Nanobody mutations at the sheet and helix surface of RsfS

The surface covered by this nanobody was a patch of beta sheet and its neighbouring helices and loops on ribosomal silencing factor RsfS from Chloroflexota. It offered aromatic and aliphatic side chains interspersed with polar ones, and the binder met it with CDR3. All structures and outcomes described here came from computational prediction, and none was measured in an experiment.

Target sequence: MHLESIDIARQMVSIASEKQAEDIVLLDVRELVSYCNYFVLMSGASGRQLSAIADTVEKTFKPLKIGPRHREGDADSGWILLDFGGVIAHIFTPEIRSYYKLDRLWENAPKLVAMQ

Starting nanobody: QVQLQESGGGLVQPGGSLRLSCAASGFTFSDYDMSWVRQAPGEGREWVSYISSDGSTTYYADSVKGRFTIARDNVKNTLYLLMDSLKSDDTAVYYCARRLGVKGISGSLSLIDVWGQGTQVTVSS

Folding the sequences together gives this model.
Amino acid sequence: MHLESIDIARQMVSIASEKQAEDIVLLDVRELVSYCNYFVLMSGASGRQLSAIADTVEKTFKPLKIGPRHREGDADSGWILLDFGGVIAHIFTPEIRSYYKLDRLWENAPKLVAMQ
Amino acid sequence: QVQLQESGGGLVQPGGSLRLSCAASGFTFSDYDMSWVRQAPGEGREWVSYISSDGSTTYYADSVKGRFTIARDNVKNTLYLLMDSLKSDDTAVYYCARRLGVKGISGSLSLIDVWGQGTQVTVSS
Repeated sequence: MHLESIDIARQMVSIASEKQAEDIVLLDVRELVSYCNYFVLMSGASGRQLSAIADTVEKTFKPLKIGPRHREGDADSGWILLDFGGVIAHIFTPEIRSYYKLDRLWENAPKLVAMQ
Repeated sequence: QVQLQESGGGLVQPGGSLRLSCAASGFTFSDYDMSWVRQAPGEGREWVSYISSDGSTTYYADSVKGRFTIARDNVKNTLYLLMDSLKSDDTAVYYCARRLGVKGISGSLSLIDVWGQGTQVTVSS
């Protein structure tokens, strides 16, 4: 089964919502960068929740033979990054998200989804 | 105001060496992790190498590991890429890039907030 980048990104949003992540944002970066189509940003309350979200995302796509090219960061640092090529997921604690201001870096990207 | 300016690109034969430099200005260079990224003709941008703000940690893409060395001089606010054993596949525009200093994340382009203008490296016989 082949999924387009937007379908993968929207499913990541659904997973994040089911796992009770907060401040879920889907950014359309197709007009801003050449290396990726969408970013999915989300906040989890603890390192354990970050891991659970990341693990669930990977598990959900594995039967479809869709896996991340890279998984970086770690739950203890408060930021996990999943690079699916056309979609990059950023899973962080609110403190780390606020400190590094990734949302501000990409403030010019259209927000296709914004959930509090 | 924030600026990255690359230099040192050029034409070189296969097996040759080049040293790229990147002069940083308009920000506290020693506070930032840095990367080199390249773009071959007709290709997307490819991460090449990463160095931490204090220079203590480096990572390389598999395609360049063992042949390229990233270094920085925080006194001179300069980033370097020493390229040895160059191959035709290394032909690309090479960009100096400033990035967010996130522990454990080295290869993602999504953390880059400042790009240089690039310097052309051409490896041809």

Residue numbers run sequentially along each chain and do not follow an antibody scheme. Each mutant was built on the incumbent, meaning the best design up to that point, and was compared with it. Mutations always refer to the binder, and they were carried forward only where stated.

1. S110->L gave a far poorer predicted binder. In the starting design this CDR3 serine lay against target F39 and hydrogen bonded to target H90, while its backbone bonded to target W106. With leucine there was no reliable binding pose, which suggested that a larger side chain without a hydroxyl did not fit the site.

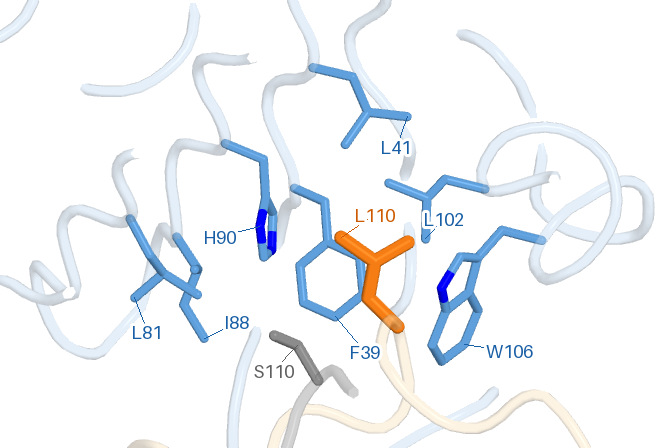
S110->L, with the old side chain in gray, the new one in orange and target residues, including F39, H90 and W106, in blue. In every panel, a dashed line is a polar contact in that particular model; only those that persist from model to model count as bonds in the text.

2. K103->M underperformed in silico. The CDR3 lysine had only grazed target G73 and S77, and methionine grazed S77 alone. Losing the positive charge may have mattered, but such faint contacts did not explain the decline.

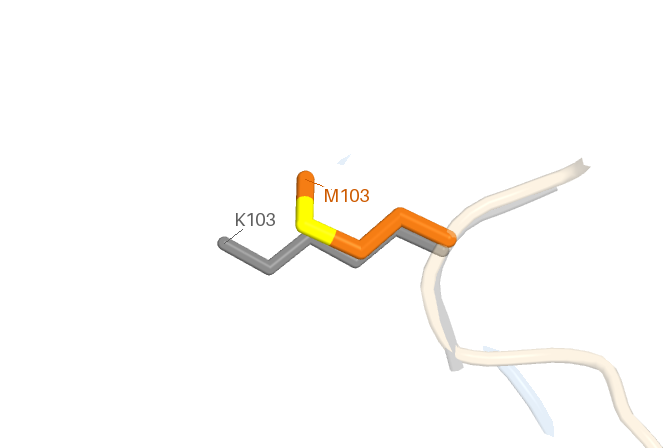
K103->M, with no target residue near enough to be drawn.

3. G107->H made the modelled interaction much stronger, and this mutant became the incumbent. The CDR3 glycine had held target E72 only through a backbone hydrogen bond. Histidine kept that bond and used its side chain both to hydrogen bond to the glutamate and to rest against it. Binder S108 also gained a backbone bond to target E72. An imidazole ring can donate a hydrogen bond to a carboxylate, so the gain probably came from fuller engagement of this acidic residue.

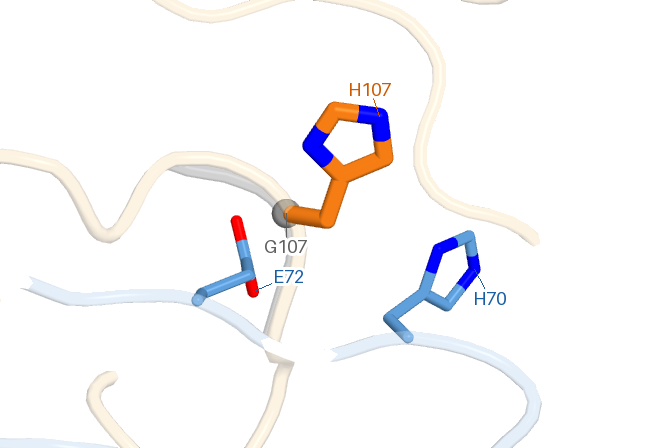
G107->H beside target H70 and E72.

4. I105->R fell far below the new incumbent in silico. The CDR3 isoleucine had nestled against target E72, G73, W79 and L81, whereas the arginine mutant could not be placed with confidence. Despite the nearby glutamate, a long charged side chain was probably a poor match for the nonpolar surface of the tryptophan and leucine.

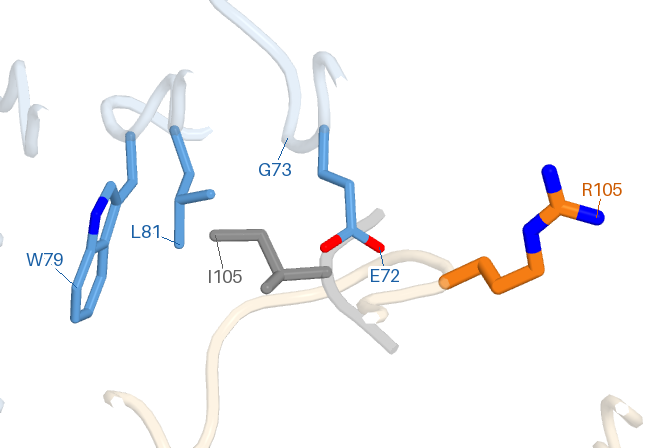
I105->R laid onto the earlier design's pose, with target E72, G73, W79 and L81.

5. S108->R produced a much poorer predicted binder. This CDR3 serine had sat against target L81 with its backbone bonded to target E72. No convincing pose emerged with arginine, plausibly because the loop ran too close to the sheet to leave room for it.

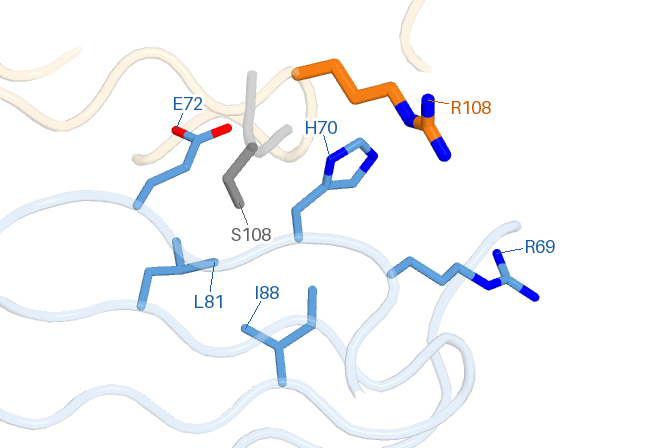
S108->R among target R69, H70, E72, L81 and I88.

6. L109->I weakened the modelled interaction sharply. Like the original CDR3 leucine, isoleucine touched target Y35, but the backbone hydrogen bond to that tyrosine disappeared. So did the bond from binder S110 to target H90 and the contact between binder D113 and target L105. Moving the side chain's branch next to the backbone may have shifted this whole stretch of the loop.

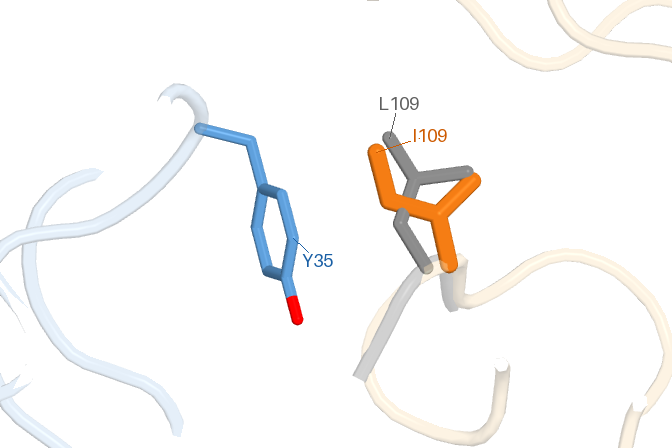
L109->I next to target Y35.

7. L109->T underperformed by a wide margin in silico. Leucine's packing and backbone bond with target Y35 gave way to a complex with no dependable pose. Threonine is beta-branched like isoleucine, and also smaller and more polar, so it probably made a poor partner for the aromatic ring.

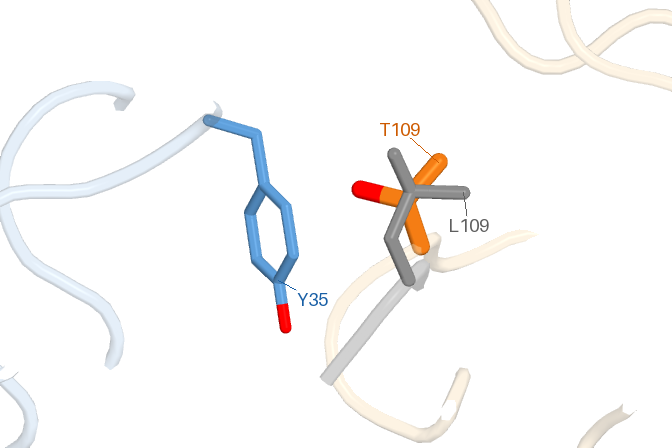
L109->T shown with target Y35.

8. I105->Y was a far poorer predicted binder than the incumbent. Isoleucine had fitted against target E72, G73, W79 and L81, but tyrosine left the binder's placement uncertain. Taken with the arginine result, this pointed to a limit on size or shape that applied even to an uncharged residue.

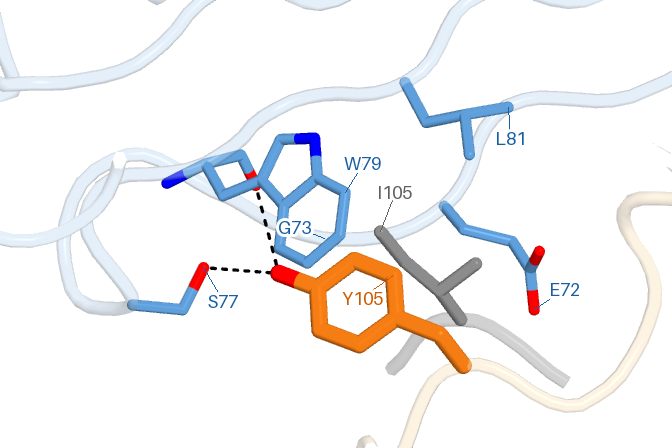
I105->Y with target E72, G73, S77, W79 and L81.

9. With S108->T, the modelled interaction got weaker. Threonine preserved both the backbone bond to target E72 and the contact with target L81, although binder L100 lost its packing against target Y100. The extra methyl group may have nudged a closely fitted loop, but the local contacts showed no clear cause.

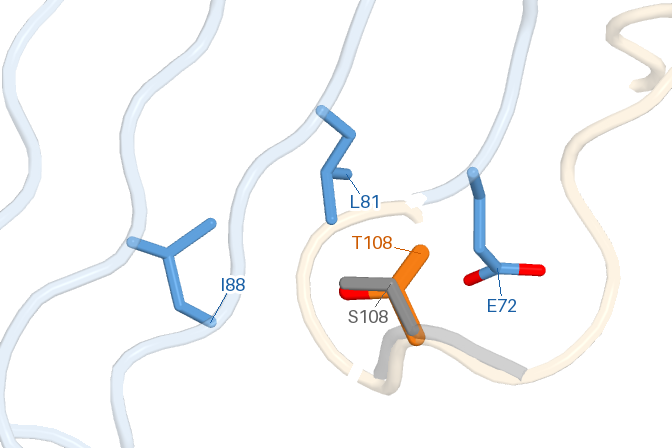
S108->T near target E72, L81 and I88.

10. I105->V greatly underperformed in silico. Valine still reached target E72 but no longer met G73, W79 or L81. New contacts from binder K103 to target D74 and from binder H107 to target H70 did not compensate. Isoleucine's additional carbon appeared necessary to reach the hydrophobic patch, so a side chain here could be too short as well as too large.

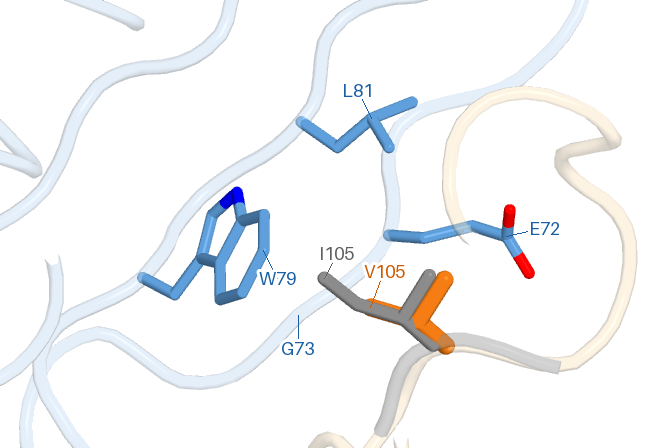
L105's namesake position on the binder, mutated I105->V, with target E72, G73, W79 and L81.

11. L109->P left the modelled interaction much weaker. Proline stayed in contact with target Y35, but the backbone hydrogen bond was gone. Proline lacks an amide hydrogen and restricts the main chain, and either feature could have cost that bond. As with isoleucine, merely touching the tyrosine seemed insufficient.

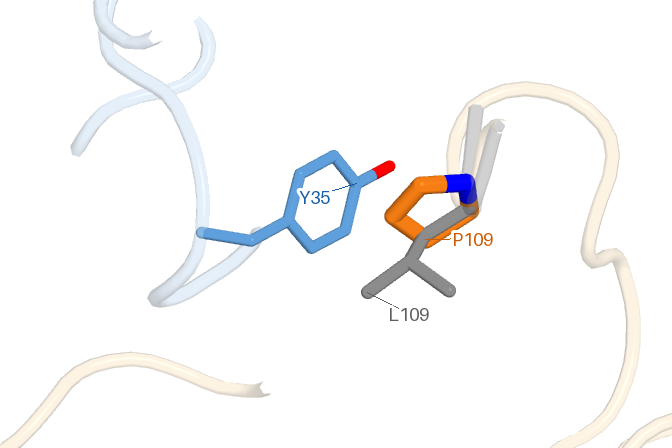
L109->P alongside target Y35.

12. S110->G yielded a much poorer predicted binder. The incumbent's serine contacted target F39 and hydrogen bonded to target H90, and without that side chain no trustworthy pose was found. Glycine presumably gave up those interactions while also making the loop more flexible.

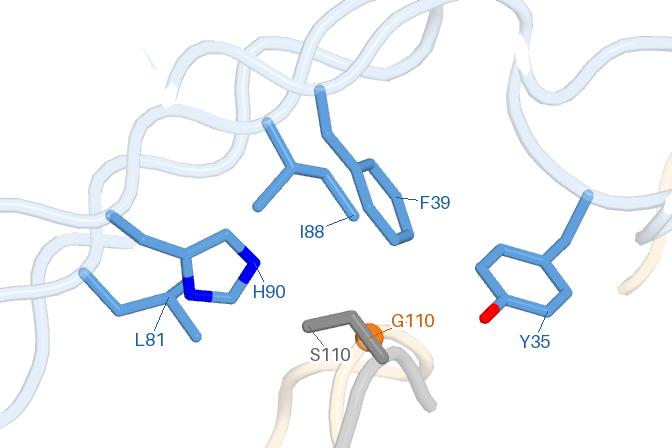
S110->G with target Y35, F39, L81, I88 and H90.

13. S110->A underperformed in silico, though less severely than glycine had. Alanine kept the contact with target F39 but could not hydrogen bond to target H90, and binder D113 came away from target L105. The comparison suggested that both parts of serine contributed, the beta carbon by packing and the hydroxyl by bonding to the histidine.

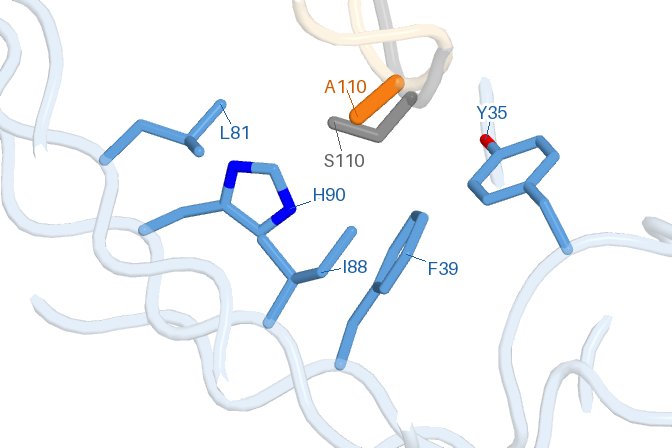
S110->A amid target Y35, F39, L81, I88 and H90.

14. D33->A gave a better predicted binder, which became the incumbent with G107->H retained. Neither aspartate nor alanine at this CDR1 position had a persistent contact with the target. Elsewhere, the backbone bond from binder S110 to target W106, seen in the starting design, reappeared, while binder L100 lost contact with target Y100. The benefit was probably indirect, perhaps through the way CDR3 settled, but the contacts did not establish a mechanism.

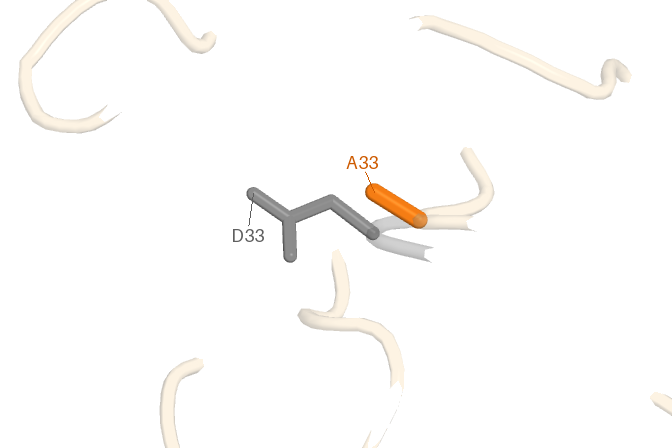
D33->A, with no target residue within drawing distance.

15. I112->F made the modelled interaction far weaker. This CDR3 isoleucine had only brushed target L105 and W106, yet the phenylalanine mutant had no credible pose. Those light contacts hardly accounted for so large an effect. The ring may have crowded the target or disturbed the loop's own packing.

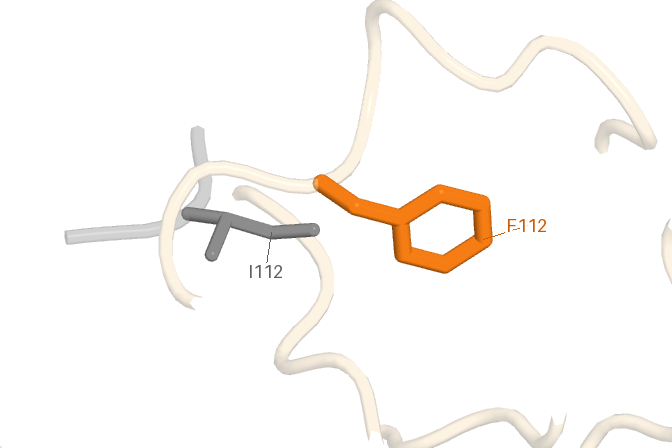
I112->F, with no target residue close enough to appear.

16. S110->Q underperformed heavily in silico. Serine had engaged target F39 and H90 and, through its backbone, target W106, while glutamine gave no well-defined complex. Glutamine can form hydrogen bonds but is considerably longer, so together with the leucine result this suggested a site with room only for a small residue.

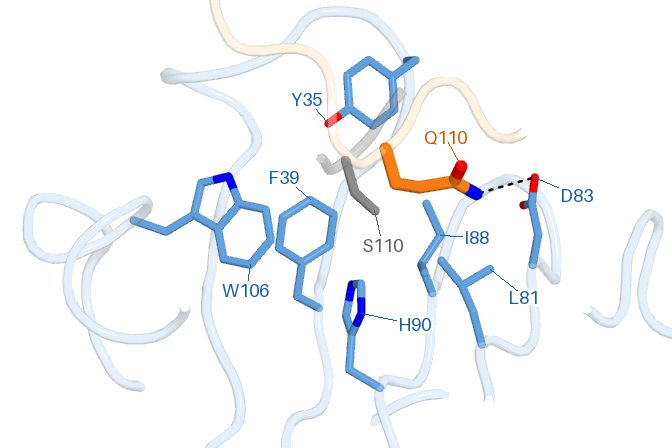
S110->Q surrounded by target residues including F39, D83, H90 and W106.

The best design overall carried D33->A + G107->H. It was a far better predicted binder than the starting nanobody, and its interface was modelled with confidence.

Final sequence: QVQLQESGGGLVQPGGSLRLSCAASGFTFSDYAMSWVRQAPGEGREWVSYISSDGSTTYYADSVKGRFTIARDNVKNTLYLLMDSLKSDDTAVYYCARRLGVKGISHSLSLIDVWGQGTQVTVSS

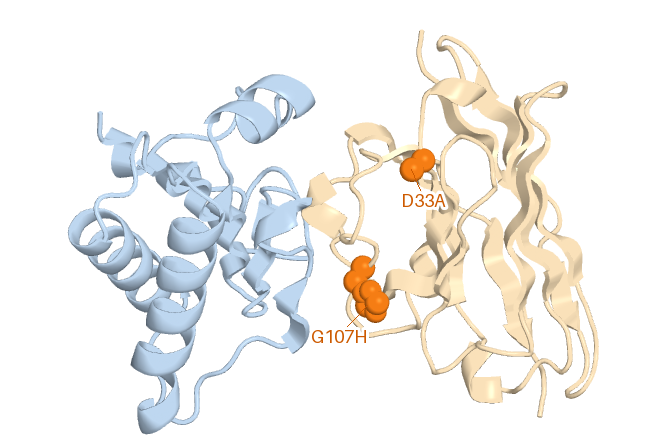
The whole final complex, with the target in pale blue, the binder in pale orange and the side chains changed by D33->A + G107->H as orange spheres.

For this target, the predictions favored a closely fitted CDR3 that combined hydrophobic packing with hydrogen bonds. The backbone of binder residues 106 to 108 bonded to target E72, reinforced by a histidine side chain at 107, while binder G104 paired with the backbone of target G73. Isoleucine was preferred at binder position 105 to cover target W79 and L81, and leucine at 109 to meet target Y35 with the backbone bond intact. Serine suited binder positions 108 and 110, apparently for its small size at both and for its hydroxyl at 110, opposite target H90.

Binder V102 and L111 added packing against target W79, and binder D113 against target L105, though no alternatives were tried there. Away from the main contacts, the binder did better with alanine at 33, lysine at 103 and isoleucine at 112. The predictions argued against added bulk at 105, 108, 110 or 112, against trimming 105 or 110, and against beta-branched residues or proline at 109.